Student: The target is the bacterial large ribosomal subunit protein bL21: MAYAVFKTGGKQYRVQAGDTIDVEKLSADVDSEVSFDEVLLVNDGSSTKVGAPVVDGATVKAKVVDQFRGKKVIAFKFKRRQGYHKTKGSRRHMTKLEITSIG

The starting minibinder is: SDAEIKKELIALIEIIQALIQILRSRKEIIERQAERASRGGRSREVERLERILEGIEQIIEKLEEVEDKIIDILIEIERRQQ

Predicted starting complex, target first:
């Protein structure tokens, strides 16, 4: 099955067409298409192209499915750690994407 | 050789992604179990299941970190071949 690895928001994502992923907030509207050109690796099902650092001419296209606030991203606290507790944390703004094409 | 190393690192990425998929699938099952336990008032069971979920997420995060490093190594090898 063909896949690609692309980078957005400082993170790498391995995707196949049809995948749904959550990324750091993008300013695109729901149902709009976004394209990612920072593609680090493409596998077409039989061979792999690796970027140096990006694969020239490769893109990942996705449809924005949702804009939402995800779960709190905080450091894991140890059991019995005195004085540590979280009463409320902030939720990060996230964008849900459906991958429509790779390559 | 660099070609052999590249091939093995690509295979390792695919193994890591398969493991992440298994862990995410297991996480979903456990999340549903925790929801059922919560509706049944089984608070100790909920706490136990949530601890397991935290452990699974930590493992996934570490695997993603390893994958990122492997991609960086592949890019460096590719630069040497060009």
């Amino acid at each position: 099955m063909a896949y690609a690895v692309f980078k957005t928001g400082g993170k790498q994502y391995r995707v196949q067409a049809g995948d749904t992923i959550d990324v750091e907030k993008l300013s695109a509207d729901v149902d709009s298409e976004v394209s990612f050109d920072e593609v680090l690796l493409v596998n077409d099902g039989s061979s792999t192209k690796v970027g140096a650092p990006v694969v020239d001419g490769a893109t990942v296209k996705a449809k924005v499915v949702d804009q939402f606030r995800g779960k709190k991203v905080i450091a894991f606290k140890f059991k019995r750690r005195q004085g540590y507790h979280k009463t409320k944390g902030s939720r990060r703004h996230m964008t849900k994407l459906e991958i429509t094409s790779i390559g | 050789s660099d070609a052999e190393i590249k091939k093995e690192l690509i295979a390792l990425i695919e193994i890591i992604q398969a493991l992440i998929q298994i862990l995410r699938s297991r996480k979903e099952i456990i999340e549903r179990q925790a929801e059922r336990a919560s509706r049944g008032g089984r608070s100790r069971e909920v706490e136990r299941l949530e601890r397991i979920l935290e452990g699974i997420e930590q493992i996934i995060e570490k695997l993603e970190e390893v994958e990122d490093k492997i991609i960086d190594i592949l890019i460096e090898i590719e630069r040497r071949q060009q």

Tutor: Every structure and every judgment about binding here comes from computation, not measurement.

Student: What does E54K+L74V+Q82K do to the binder?

Tutor: It scores far below the start. Originally, E54 rests against target F76, while L74 grazes target L41 and V50, and Q82 grazes target A52. The candidate cannot be placed reliably, so its contacts offer no explanation. The start remains the working design.

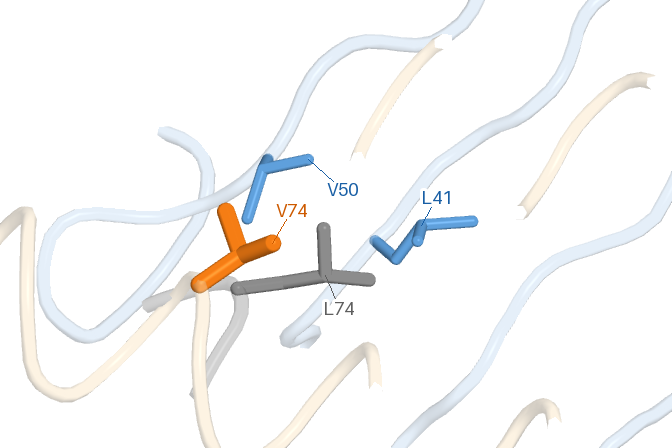
L74V beside target L41 and V50, with the old side chain gray, the new one orange and target residues blue. Each close-up shows one of several predicted models, with close polar atoms joined by dashes; the text counts only contacts that most of the models share.

Student: And R51T+R79M?

Tutor: The modelled interaction gets stronger, and this becomes the working design. R51 sits near target K79, so neutral threonine plausibly relieves repulsion between positive charges. M79 keeps arginine's contact with target A52 and adds P53, a nonpolar loop surface suited to methionine. Either mutation could be responsible.

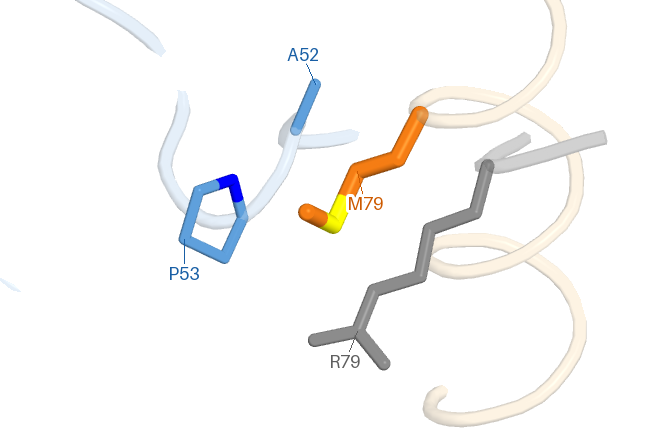
R79M beside target A52 and P53.

Student: How does E50H+E78D fare?

Tutor: It is predicted to bind much worse than the working design, with no dependable placement. E50 has no stable partner, but E78 lies against target V50 and A52. Aspartate keeps the charge with one carbon fewer, so it may fall short of that surface.

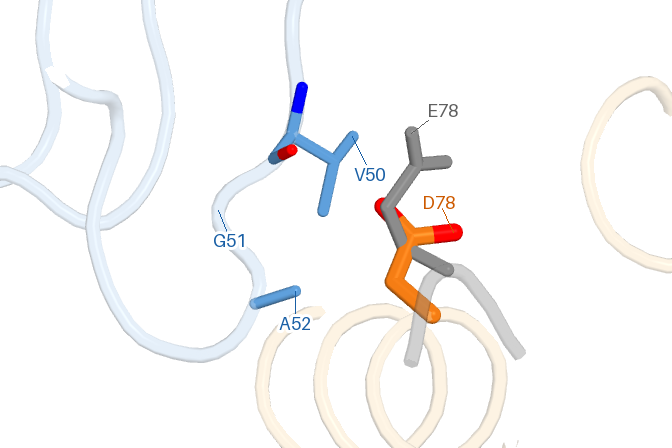
E78D with target V50, G51 and A52.

Student: What about I71A+I75L, in the second helix?

Tutor: That is computed to be highly unfavorable. I71 nestles against target V5 and L40, and I75 against target L40, G51 and P53. Alanine removes hydrophobic bulk and leucine moves a branch point, either of which might spoil the fit, though the new arrangement is uncertain.

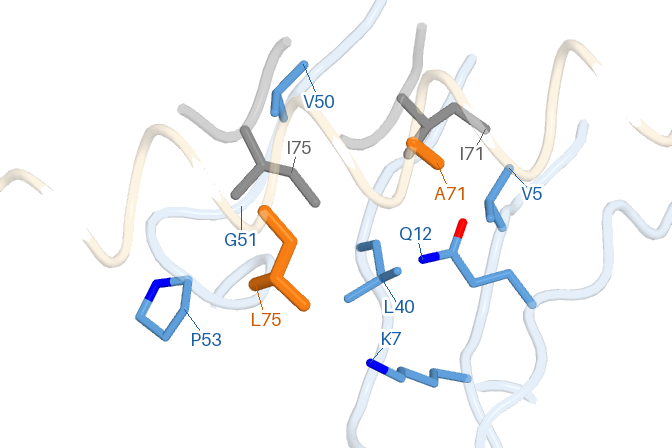
I71A+I75L among target V5, K7, Q12, L40, V50, G51 and P53.

Student: And E54L+E78N?

Tutor: This candidate scores far below the working design and finds no convincing position. E54 only brushes target F78 and R80, whereas E78 has firmer contact with target V50 and A52. Shortening residue 78 is again a suspect, though two negative charges also disappear.

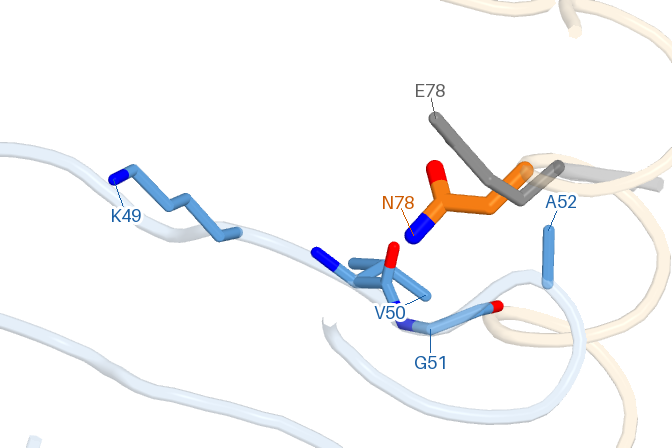
E78N, superimposed, beside target K49, V50, G51 and A52.

Student: What happens with E54W+D68A?

Tutor: It is expected to be a stronger binder, and both mutations carry forward. W54 has no consistent partner in this model, while A68 lies against target Q12, as aspartate does. A small neutral residue may avoid the cost of stripping water from a charge, but its effect isn't isolated.

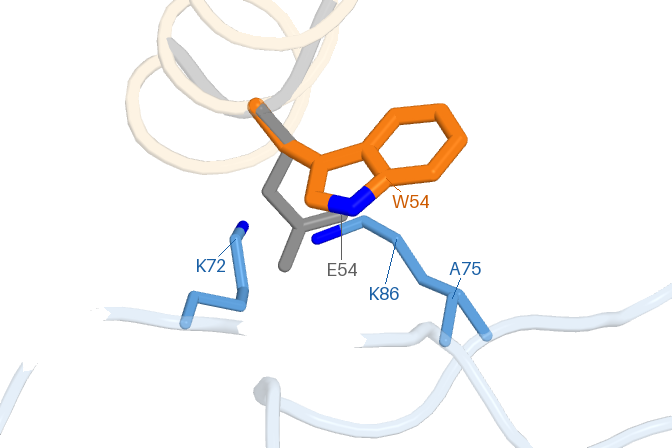
E54W, superimposed, with target K72, A75 and K86.

Student: What of I10A+E47D+L74I?

Tutor: The modelled interaction gets much weaker, and no reliable complex emerges. Beforehand, I10 meets target T48 and L74 meets target V50, while E47 has no lasting contact. Trimming one hydrophobic side chain and reshaping another may loosen the fit against those strand residues.

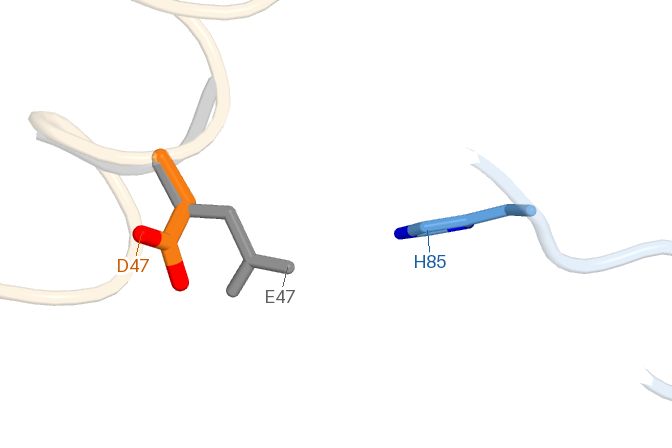
E47D, superimposed, with target H85.

Student: And I71R+I75L?

Tutor: It is predicted to bind far worse, with its position unresolved. I71 normally sits against target V5, Q12 and L40, so arginine would bring a charge into largely nonpolar surroundings. Leucine may also disturb the fit that I75 has with target L40, G51 and P53.

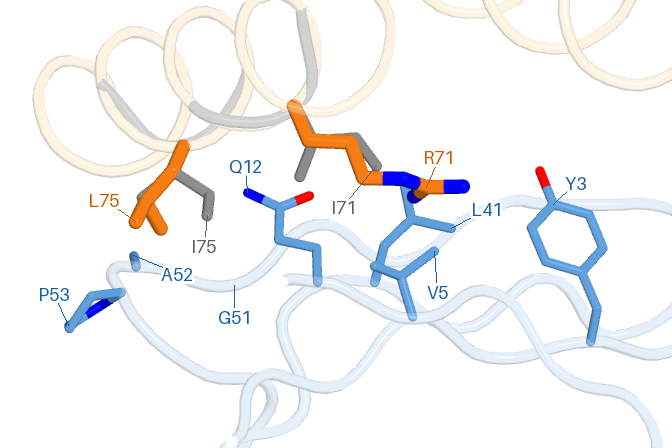
I71R+I75L, superimposed, among target Y3, V5, Q12, L41, G51, A52 and P53.

Student: How about W54E+E78D+M79W?

Tutor: The combination is computed to be very unfavorable. W54 has no regular contact to lose, but E78 and M79 together cover target V50 through P53. Shortening one and enlarging the other could break that match, although there is no trustworthy placement to confirm it.

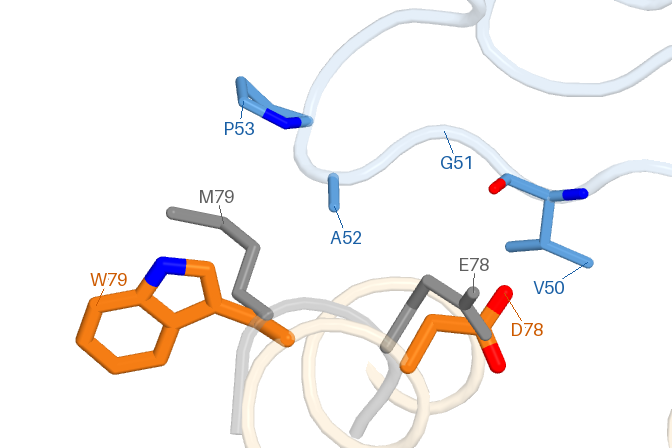
E78D+M79W along target V50, G51, A52 and P53.

Student: What does I75M+M79F do?

Tutor: It scores far below the working design. M75 keeps target L40 and P53 but loses G51, and F79 keeps target A52 but loses P53. Binder A68 also comes away from target Q12. Both replacements are hydrophobic, which suggests that shape matters here as well as oiliness.

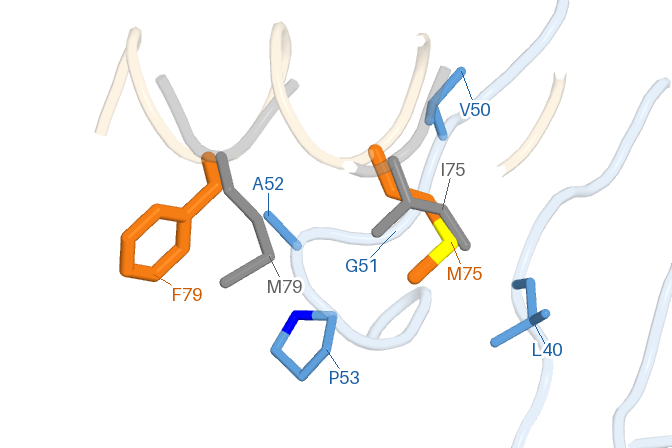
I75M+M79F beside target L40 and V50 through P53.

Student: And D72Q+I75R?

Tutor: This is expected to be a much weaker binder. The hydrogen bond from D72 to target Q12 disappears, as do the contacts A68 and I71 make with that glutamine. R75 still meets target L40 and hydrogen bonds to the P53 backbone, apparently a poor trade for isoleucine's close fit against G51 and P53.

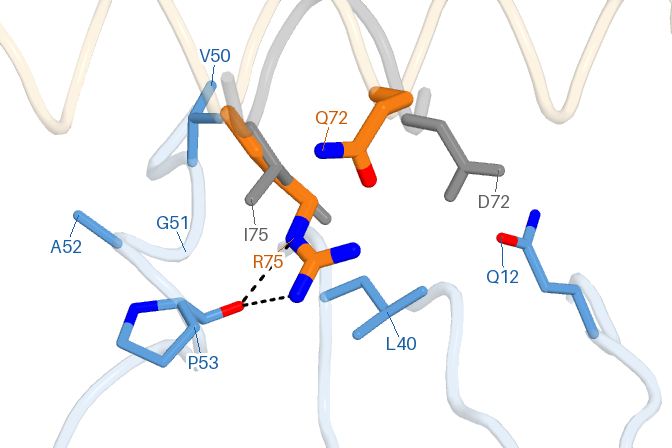
D72Q+I75R with target Q12, L40 and V50 through P53.

Student: What about E78D+Q82E?

Tutor: The modelled interaction gets far weaker. D78 holds target V50 but no longer reaches G51 or A52, and E82 only skims target A52, where glutamine rests more fully. Since residue 78 keeps its charge, lost reach is a likely contributor.

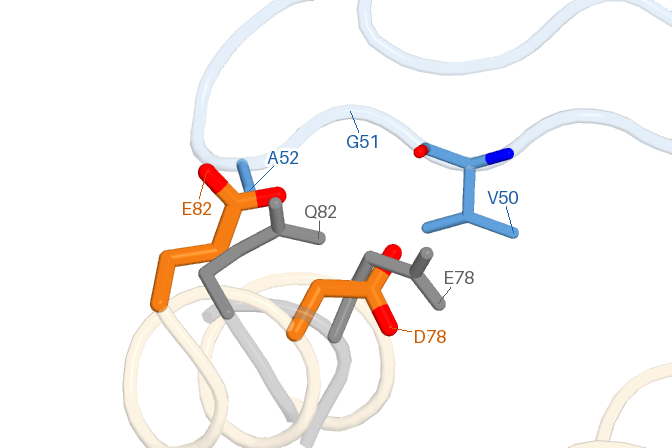
E78D+Q82E near target V50, G51 and A52.

Student: How does Q17W+E31D+K62R compare?

Tutor: It scores above the working design and replaces it. W17 gives up glutamine's hydrogen bond to target R14 but still lies against that arginine, whose flat, positive group can pair well with an aromatic ring. Binder positions 31 and 62 have no persistent contacts before or after, so W17 is the plausible, unproven source.

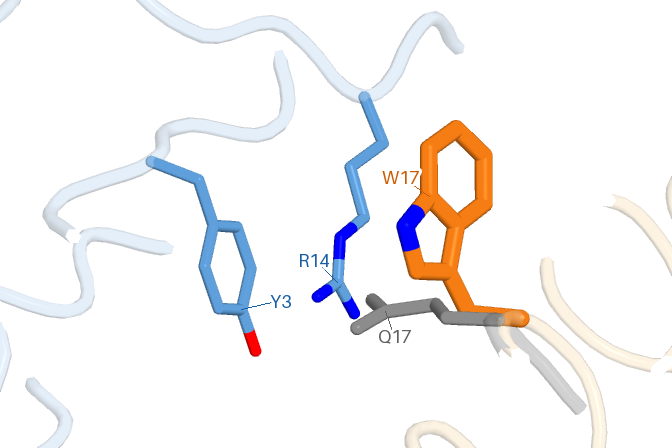
Q17W beside target Y3 and R14.

Student: And I13L+A68N?

Tutor: That candidate is predicted to bind much worse. A68 sits against target Q12 with a backbone hydrogen bond, whereas N68 hardly reaches it, and binder D72 loses its bond to Q12 too. L13 drops a faint contact with target R14. Binder E14 loses its packing with target Y3 and its salt bridge to R14, although W17 gains target Y3 and V5. The larger residue at 68 may shift the whole interface.

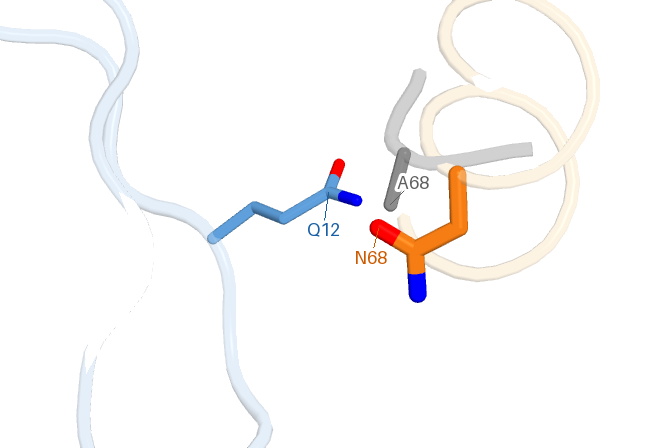
A68N beside target Q12.

Student: What comes of E50R+I75L+E78V?

Tutor: It is computed to be unfavorable. L75 retains target L40 and G51 but misses P53, and V78 retains target V50 but misses A52. Binder residue 50 stays unengaged. A new salt bridge from binder E67 to target R14 seemingly cannot offset the thinner coverage of the loop.

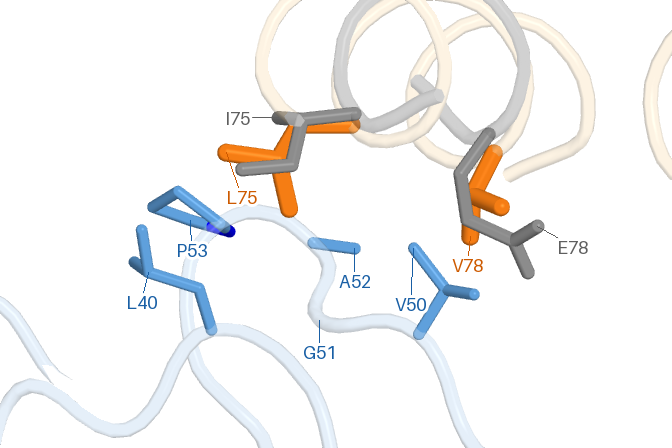
I75L+E78V with target L40 and V50 through P53.

Student: And L74A+E78L+M79E?

Tutor: The modelled interaction gets weaker. A74 keeps only a trace of leucine's contact with target V50, while L78 meets V50 but gives up target A52. E79 preserves methionine's contacts with target A52 and P53, though a charge probably suits them less.

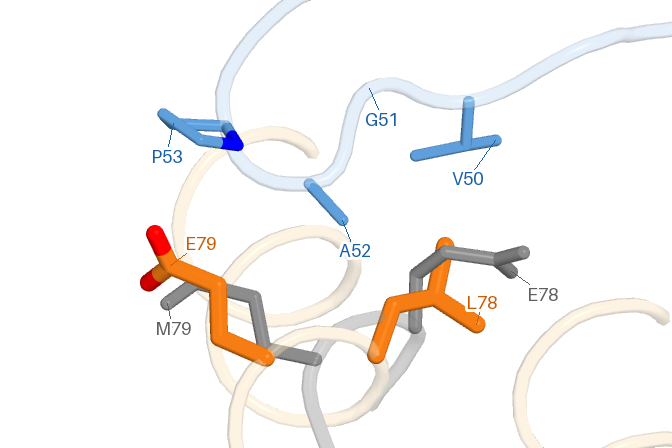
E78L+M79E along target V50, G51, A52 and P53.

Student: What about L19R+T51F?

Tutor: It scores about level with the working design, which stays in place. F51 extends threonine's contact with target F76 to F78 and Y84, and binder E50 gains a salt bridge to target K86. Binder residue 19 has no settled partner either way. The contacts don't explain the lack of a gain.

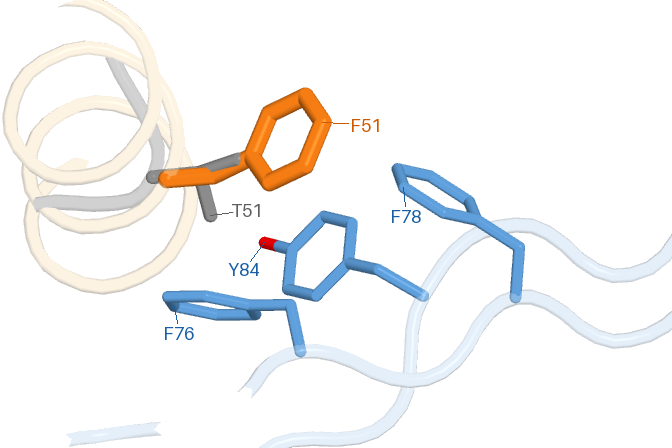
T51F among target F76, F78 and Y84.

Student: Which design comes out best overall?

Tutor: The one carrying Q17W+E31D+R51T+E54W+K62R+D68A+R79M. It is predicted to bind far better than the start, with a confidently modelled interface in which T51 and W54 both rest on target F76.

Its sequence is: SDAEIKKELIALIEIIWALIQILRSRKEIIDRQAERASRGGRSREVERLETILWGIEQIIERLEEVEAKIIDILIEIEMRQQ

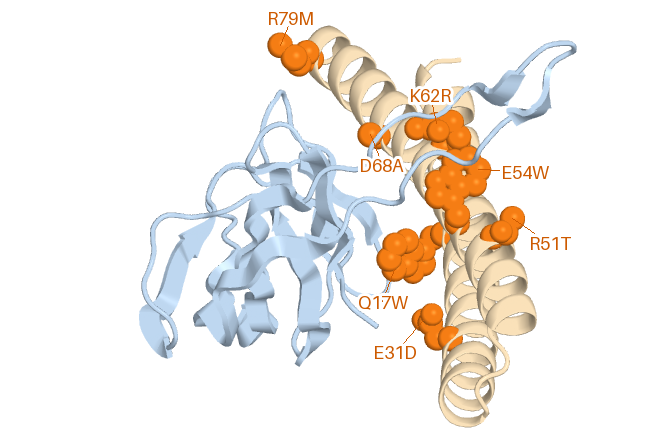
The whole complex, with the target pale blue, the binder pale orange and side chains that differ from the start as orange spheres.

Student: So what does this target want from a binder?

Tutor: The mutations come in groups, so each preference is an inference. The predictions favor a closely fitted hydrophobic face on the second helix: I71 and I75 around target L40, L74 on target V50, and flexible M79 on target A52 and P53. Glutamate at 78 supplies the reach to span target V50 and A52.

They also favor small A68 and hydrogen-bonding D72 at target Q12. On the first helix, nonpolar I10 meets target T48, acidic E14 engages target Y3 and R14, and aromatic W17 lies against R14. Uncharged residues at 51 and 54 appear to suit target F76.

The predictions argue against a positive charge near target K79, charges at binder positions 71, 75 or 79, a shorter side chain at 78, extra bulk at 68 and aromatic rings at 79. Even conservative replacements of I75 appear only in candidates expected to bind worse.